# Side-chain swaps in a minibinder against a DUF6455 protein

The target, a DUF6455 domain-containing protein from Hyphomicrobiales: MPNSRLLWATKEELSQRYALMDQMMEAQGVDVLAAIRVDGGLAFIEARAKCRYCQHAGVCRRWLLGDGGRRAADFCPNVAFFRSCPRLDS

The starting binder, 93 residues long: DELIEEMFLAVINSVRLIARADISPKEMRSKMRAHYDFYVGLVEGVDEFSPRAERLMRRAKRVIRRAIRKFKRRYRGQDPELEELLDAFENFL

Structure prediction before any mutation:
Amino acid sequence: MPNSRLLWATKEELSQRYALMDQMMEAQGVDVLAAIRVDGGLAFIEARAKCRYCQHAGVCRRWLLGDGGRRAADFCPNVAFFRSCPRLDS
Amino acid sequence: DELIEEMFLAVINSVRLIARADISPKEMRSKMRAHYDFYVGLVEGVDEFSPRAERLMRRAKRVIRRAIRKFKRRYRGQDPELEELLDAFENFL
């Protein structure tokens, strides 16, 4: 594994993790435009970071594909943030 | 387009907030890494920007560059990894 100089994320790494977060937000019914504004944007940016470094991406991908054996709250570090966000109208 | 514009505004507002914060070098490193990853993903993840998004991107560059200069002075000699991150972020801009 390369050293600390490769801490600068690649486009591919960011895209993969941010896509998971986007899909989770959609699954949770979150109003993304409103979520981006929480705490002046800091909350959303920190949520991106939590997803970037999340150790449960495999569980997350399986859950998004329909694995009904777990709840999002069991693995996702951002569930509390998603629950605090405005919802899309039903 | 509206989402991209809001993301640049989020970076602008968030960087301004943390620039005013009194936080440890370790916490600043964590926050600046989050912002670096977010900004890189935004800039490199979009093929084409609307005129408004381009203006917001230019504003974000100015705000971030100014904040980085402030952080380099504030945290000088305190956290080599933070200093390295600030240089990388500045070079990306």

The site spanned two parts of the target. Binder helix 1 ran along the target's Leu33, Ile36, Arg37, Gly40 and Leu42. Helix 2 faced its Phe44, Ile45, Glu46, Arg48, Arg52 and Tyr53 and reached the segment from Trp8 to Tyr18.

All structures and binding outcomes here were computed, and none was measured in the laboratory. Each step altered the running best, initially the starting binder, and its swaps were kept only if predicted binding improved.

## 1. Glu2Arg and Val11Ile

In helix 1, Glu2 lay against target Leu33 and Val11 grazed target Ile45. Predicted binding was essentially unchanged. Ile11 made fuller contact with Ile45, while Arg2 stayed on Leu33 but brought a positive charge near target Arg37. Binder Asp37 lost its salt bridge to target Arg52. Better packing and poorer electrostatics may have cancelled.

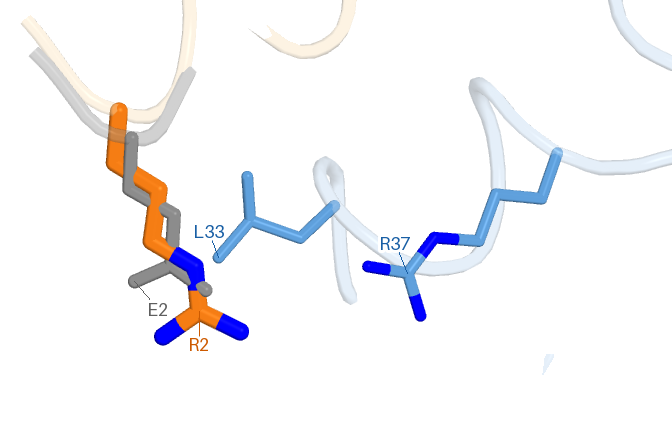
Glu2Arg beside target Leu33 and Arg37, with the old side chain gray, the new one orange and target residues blue. Throughout, dashed lines are the polar contacts of just the one model drawn; only those that persist from model to model count as bonds in the text.

## 2. Leu3Gln and Asn13Tyr

Leu3 touched target Leu33 and Ile36, and Asn13, further along helix 1, rested on target Gly40. The modelled interaction held steady. Gln3 kept only Leu33, and the larger Tyr13 found no partner beyond Gly40, suggesting that neither position was very selective.

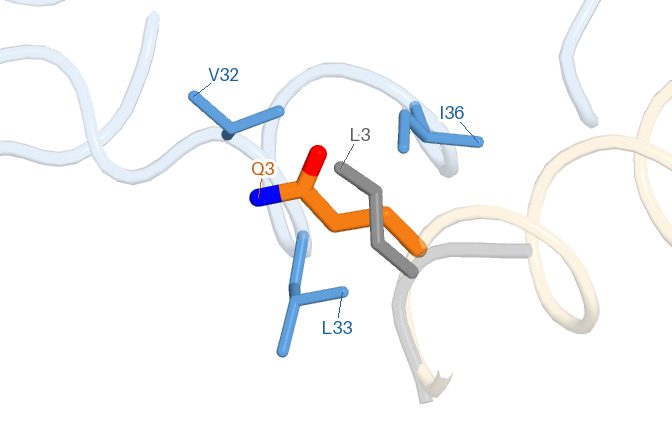
Leu3Gln with target Val32, Leu33 and Ile36.

## 3. Ala34Val and Tyr36Val

On helix 2, Ala34 just reached target Ile45 and Ala49, while Tyr36 leaned on target Trp8. The variant was predicted to bind more weakly. Val34 pressed against both its neighbours and Val36 still met Trp8, but binder Ser14 lost target Leu42. Crowding at 34, loss of the ring at 36 or the modest helix preference of valine could each have been responsible.

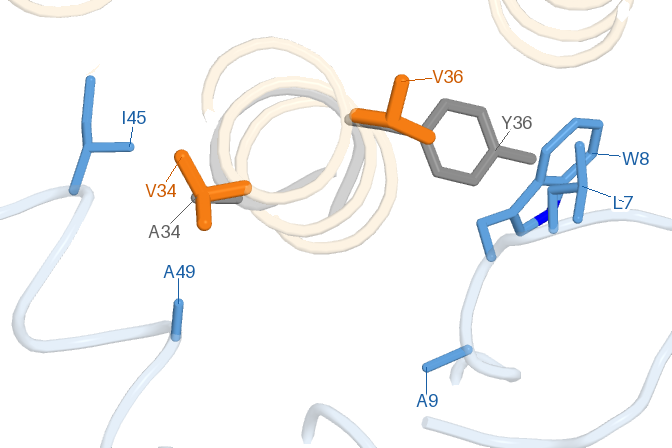
Ala34Val and Tyr36Val with target Leu7, Trp8, Ala9, Ile45 and Ala49.

## 4. Val40Phe

Val40, in helix 2, only brushed target Leu14. The swap brought a predicted gain, and the variant became the running best. Phe40 settled against Leu14, although binder Glu6 lost touch with target Ile36. The ring probably covered nonpolar surface that valine was too short to bury.

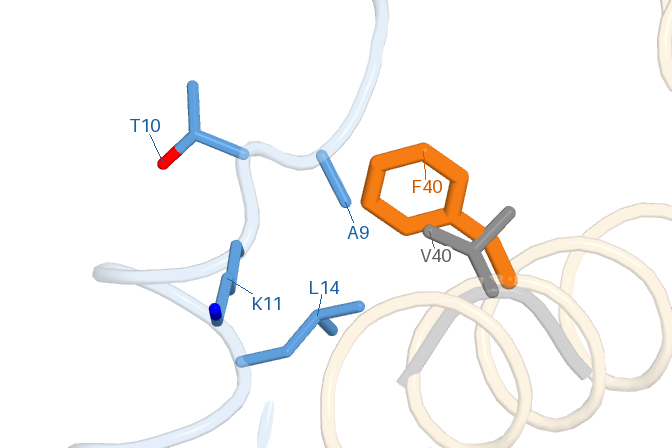
Val40Phe with target Ala9, Thr10, Lys11 and Leu14.

## 5. Asp37Glu and Asn91Asp

In the running best, Asp37 of helix 2 touched target Leu14 and hydrogen-bonded to target Tyr53. Asn91, in helix 4, had no lasting partner on the target. There was no clear predicted gain or loss. Glu37 kept the Tyr53 bond, lay against that ring and formed a backbone hydrogen bond with target Tyr18, while Asp91 stayed unengaged. Binder Arg33 lost its hydrogen bond to the target's Leu7 backbone, and binder Ala88 left target Trp8. The longer acid seemed to trade contacts without net benefit.

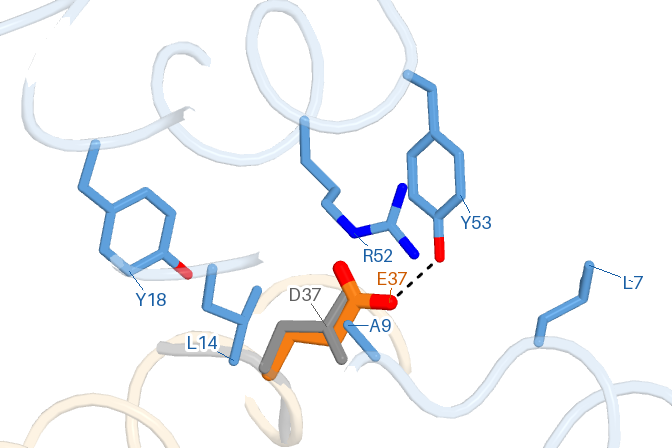
Asp37Glu with target Leu14, Tyr18, Arg52 and Tyr53.

## 6. Phe40Asn

Phe40 lay against target Leu14. Replacing it was predicted to diminish binding. Asn40 hardly reached Leu14, and the bond from binder Arg33 to target Leu7 disappeared, although binder Asp37 gained contacts with target Tyr18 and Arg52. Both valine and asparagine had now fallen short of phenylalanine, consistent with a need for nonpolar bulk here.

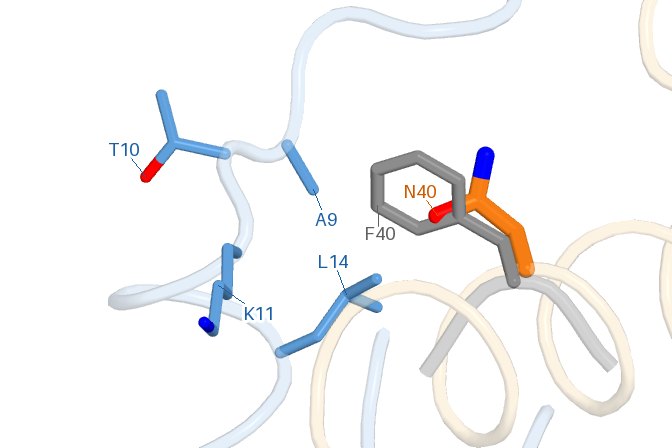
Phe40Asn with target Ala9, Thr10, Lys11 and Leu14.

## 7. Ala21Ser and Asp37Glu

Ala21 sat in a loop with no regular target contact, and Asp37 touched target Leu14 and Tyr53. Modelled binding stayed level. Ser21 found no partner, while Glu37 retained Leu14 and the Tyr53 hydrogen bond. Nearby, binder Tyr36 moved from target Trp8 to Leu7. Again, either acid appeared to serve at 37.

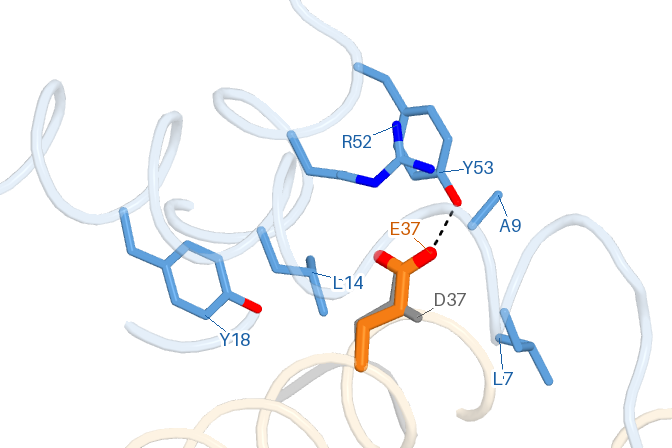
Asp37Glu with target Leu7, Leu14, Arg52 and Tyr53.

## 8. Ala10Met and Glu44Leu

Ala10, in helix 1, skimmed target Ile36, Gly40, Gly41 and Ile45. Glu44, in helix 2, made a backbone hydrogen bond with target Lys11. The pair left predicted binding about where it was. Met10 nestled among target Ile36, Gly41, Phe44 and Ile45, and Leu44 kept the bond while leaning on Lys11. Binder Asn13 and Leu17 gained contacts around target Gly40, but binder Glu2 and Leu3 left target Leu33. Filling the middle may have lifted the start of helix 1.

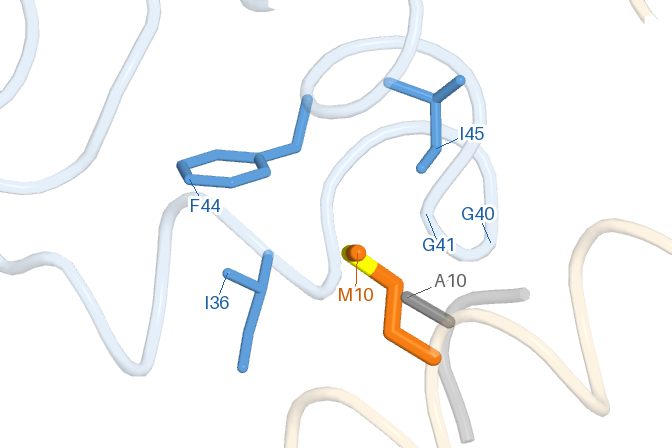
Ala10Met with target Ile36, Gly41, Phe44 and Ile45.

## 9. His35Tyr and Glu44Arg

His35, in helix 2, rested on target Ile45, and Glu44 was bonded to target Lys11. The modelled interaction got much weaker. Tyr35 still met Ile45, and Arg44 kept the backbone bond and lay along Lys11. Helix 1 gained contacts near its start, but binder Asn13 and Ile18 lost target Gly40 and Leu42. The larger ring may have displaced that helix, or arginine may have repelled the lysine; the two effects could not be separated.

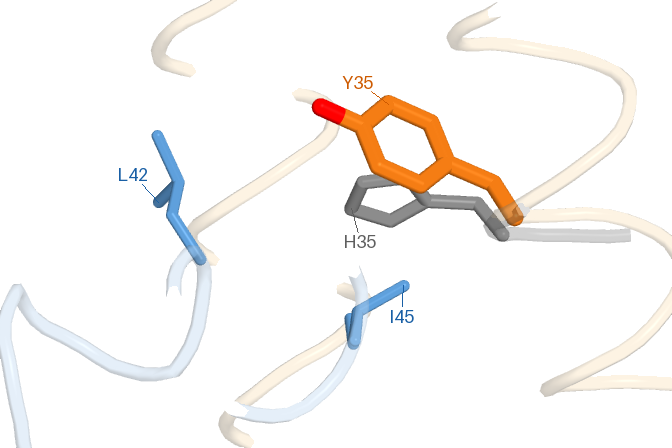
His35Tyr with target Leu42 and Ile45.

## 10. Ile18Gln

Ile18, late in helix 1, lay against target Leu42. The swap made no appreciable difference to predicted binding. Gln18 only grazed Leu42, so this nonpolar contact probably contributed little by itself.

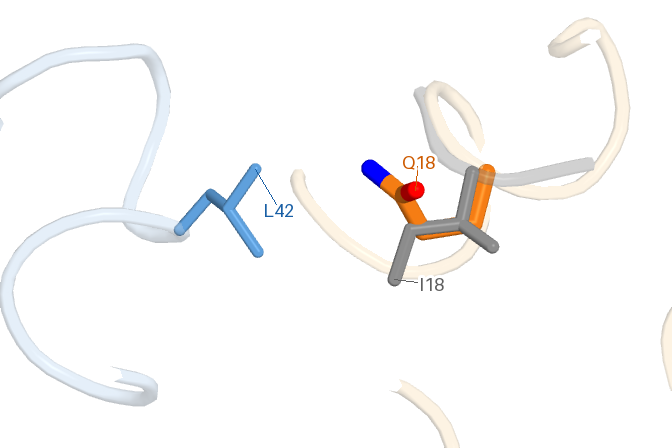
Ile18Gln with target Leu42.

## 11. Asn91Asp

Asn91 of helix 4 had no persistent target contact. The variant was predicted to bind about as tightly as the running best. Asp91 was equally detached, presumably leaving its charge in solvent.

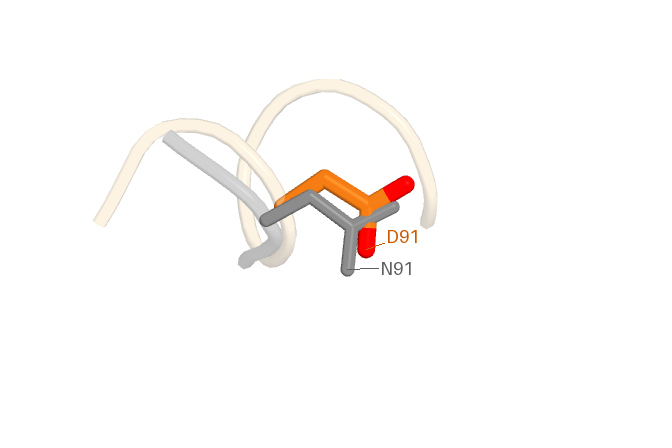
Asn91Asp, with no target residue near enough to draw.

## 12. Leu17Tyr and Asp37Ser

Leu17, in helix 1, brushed target Asp39 and Gly40, while Asp37 touched target Leu14 and bonded to target Tyr53. The result was a predicted loss. Tyr17 lay on target Leu42, as binder Ile18 lost that residue and binder Asn13 lost Gly40. Ser37 gave up its predecessor's contacts for hydrogen bonds with target Tyr18 and Arg52. Either displacement by the new ring or removal of an acid near Arg52 could explain the result.

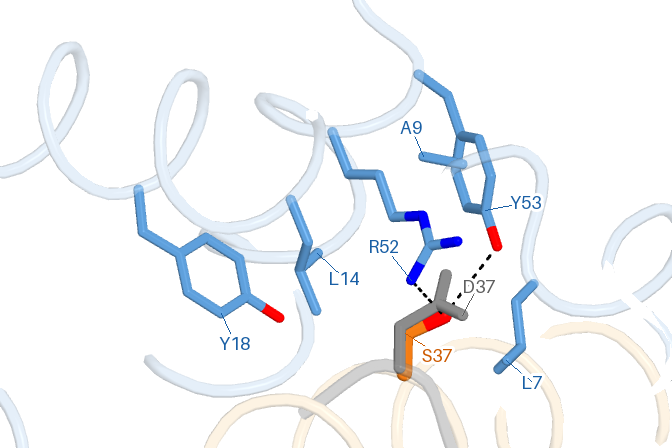
Asp37Ser with target Leu14, Tyr18, Arg52 and Tyr53.

## 13. Arg16Leu and Gly41Asn

Arg16, in helix 1, had no stable target partner, and Gly41, in helix 2, lay just within reach of target Leu14. Together the swaps were predicted to boost binding, and both passed into the new running best. Asn41 fitted against target Leu14 and Tyr18, while Leu16 stayed clear of the target. Binder Phe38 gained a backbone hydrogen bond with Tyr18, and binder Met7 lost target Phe44. Asparagine plausibly filled a gap left by glycine, but neither swap was tested alone, and Leu16 could have helped through the binder's own fold.

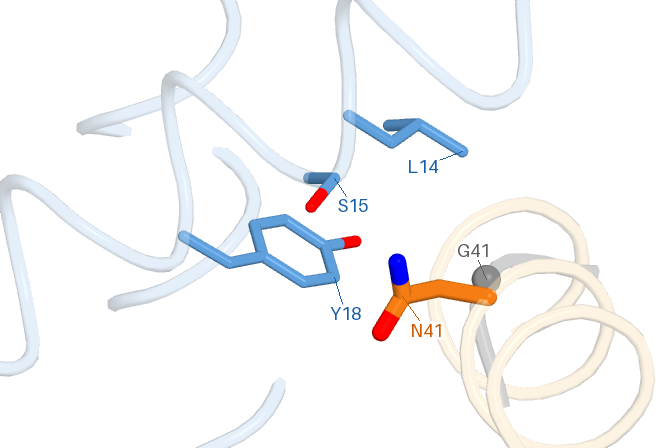
Gly41Asn with target Leu14, Ser15 and Tyr18.

## 14. Arg74Lys

Arg74, in helix 3, lay outside the interface. Predicted binding held level. Lys74 kept the positive charge and likewise found no target partner, so little had changed chemically.

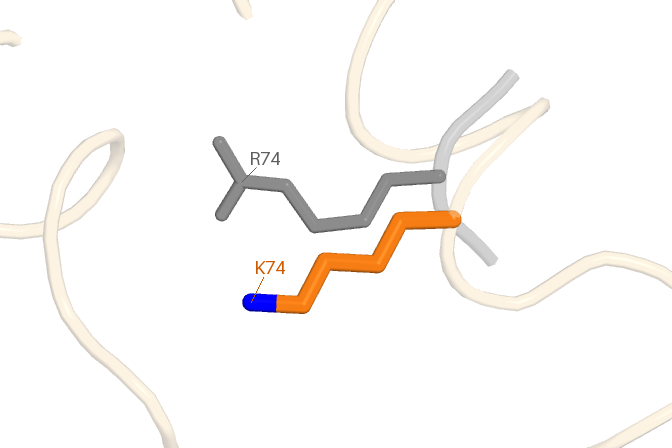
Arg74Lys, with no target residue close enough to show.

## 15. Asn91Asp

In the new running best, Asn91 still lacked a target partner. The modelled interaction was neither clearly stronger nor weaker. Asp91 remained unengaged, and binder Leu85 slipped off target Trp8 at no evident cost.

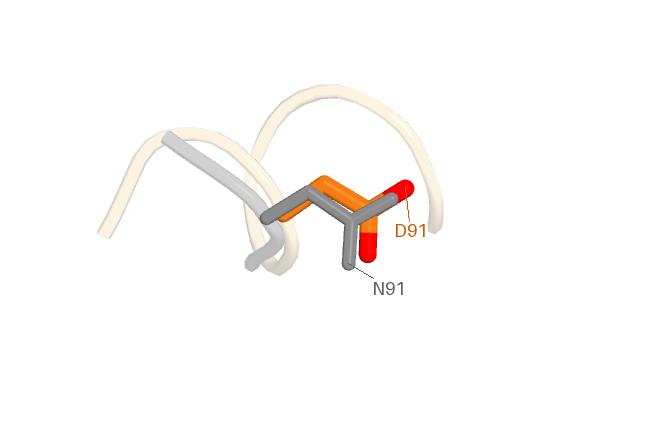
Asn91Asp, too far from the target for any of its residues to be drawn.

## 16. Leu3Asp

Leu3, near the start of helix 1, touched target Leu33. The swap had little effect on predicted binding. Asp3 only skimmed target Leu33 and Ile36, while binder Met7 regained target Phe44 and binder Leu85 lost target Trp8. Tolerance of both glutamine and aspartate suggested that position 3 lay on a forgiving rim.

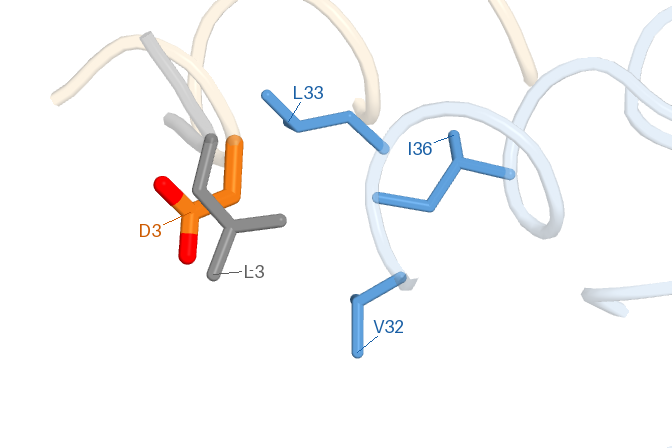
Leu3Asp with target Val32, Leu33 and Ile36.

## 17. Glu44Leu and Ala88Asp

Glu44 lay against target Lys11 and made a backbone hydrogen bond with it. Ala88, in helix 4, touched target Trp8. Overall, predicted binding was unaltered. Leu44 stayed against Lys11 without the bond, and Asp88 left Trp8, as did binder Tyr36 and Leu85. Binder Phe40 picked up target Leu7 and Thr10, and binder Asn41 bonded to target Ser15, perhaps compensating.

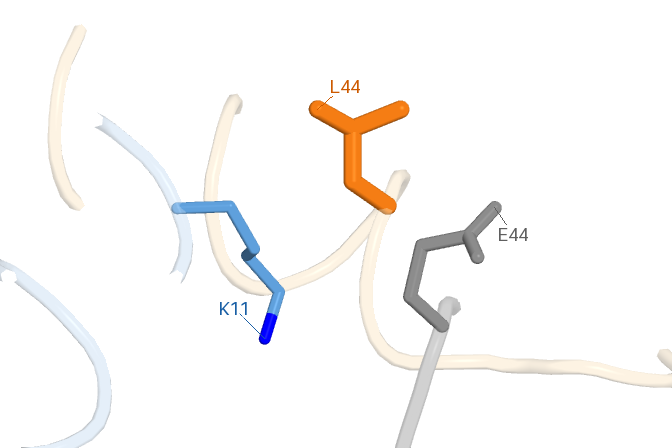
Glu44Leu with target Lys11.

## 18. Phe38Asp

Phe38, in helix 2, sat against target Phe44, Ile45 and Arg48 and made a backbone hydrogen bond with target Tyr18. The variant was predicted to bind far more weakly. It could not be placed reliably on the target, so its contacts were unknown. A small, charged side chain would probably leave this largely nonpolar pocket unfilled and be costly to bury, even beside Arg48.

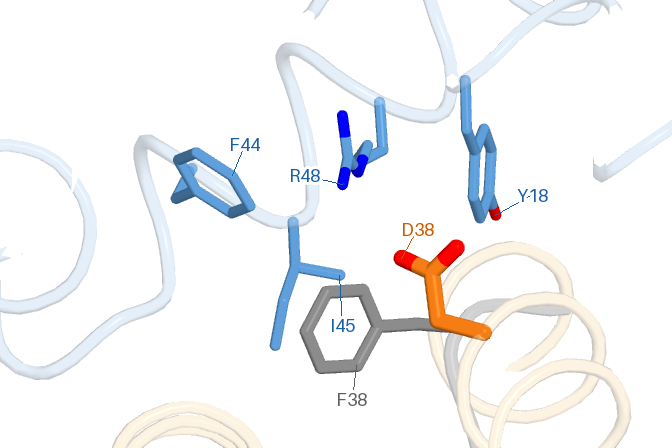
Phe38Asp laid onto the earlier design's pose, with target Tyr18, Phe44, Ile45 and Arg48.

## 19. Leu17Lys

Leu17 now rested on target Leu42. Modelled binding remained much the same. Lys17 instead formed a salt bridge with target Asp39, apparently an even exchange of nonpolar contact for charge pairing.

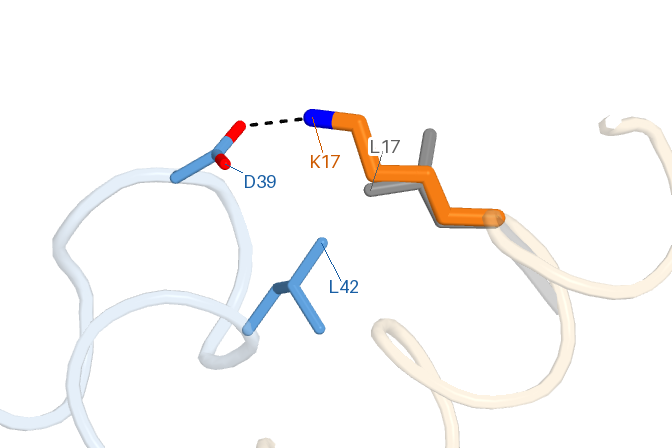
Leu17Lys with target Asp39 and Leu42.

## The best design and what the target prefers

The best design came from step 13 and carried Arg16Leu, Val40Phe and Gly41Asn. It was predicted to bind far more tightly than the starting binder, with a confidently modelled interface.

Its sequence: DELIEEMFLAVINSVLLIARADISPKEMRSKMRAHYDFYFNLVEGVDEFSPRAERLMRRAKRVIRRAIRKFKRRYRGQDPELEELLDAFENFL

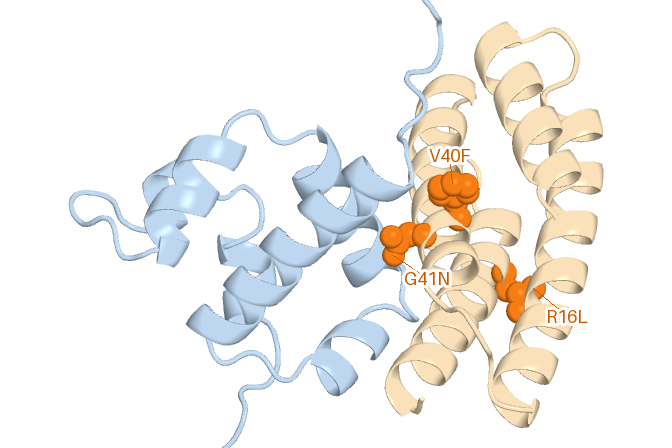
The final complex, with the target pale blue, the binder pale orange and the side chains that differ from the start as orange spheres.

The predictions favor an interface centred on binder helix 2. It should offer a large nonpolar side chain, here phenylalanine, at 38 for target Phe44, Ile45 and Arg48, and another at 40 for target Leu14. They also favor Asn41 against target Leu14 and Tyr18, at least alongside Leu16. At binder position 37, either acid appeared suitable.

Around this core, the best design kept salt bridges from binder Glu6 to target Arg37 and from binder Lys31 to target Glu46, though neither was tested directly. Binder positions 3, 17 and 18 accepted polar residues, and the swaps at 74 and 91 made little predicted difference. Extra contacts alone did not guarantee a predicted gain.

The predictions argue most directly against small polar or charged replacements for Phe38 and Phe40. They also argue against His35Tyr with Glu44Arg most strongly among the pairs, followed by Ala34Val with Tyr36Val and Leu17Tyr with Asp37Ser, although the responsible member of each pair remained uncertain.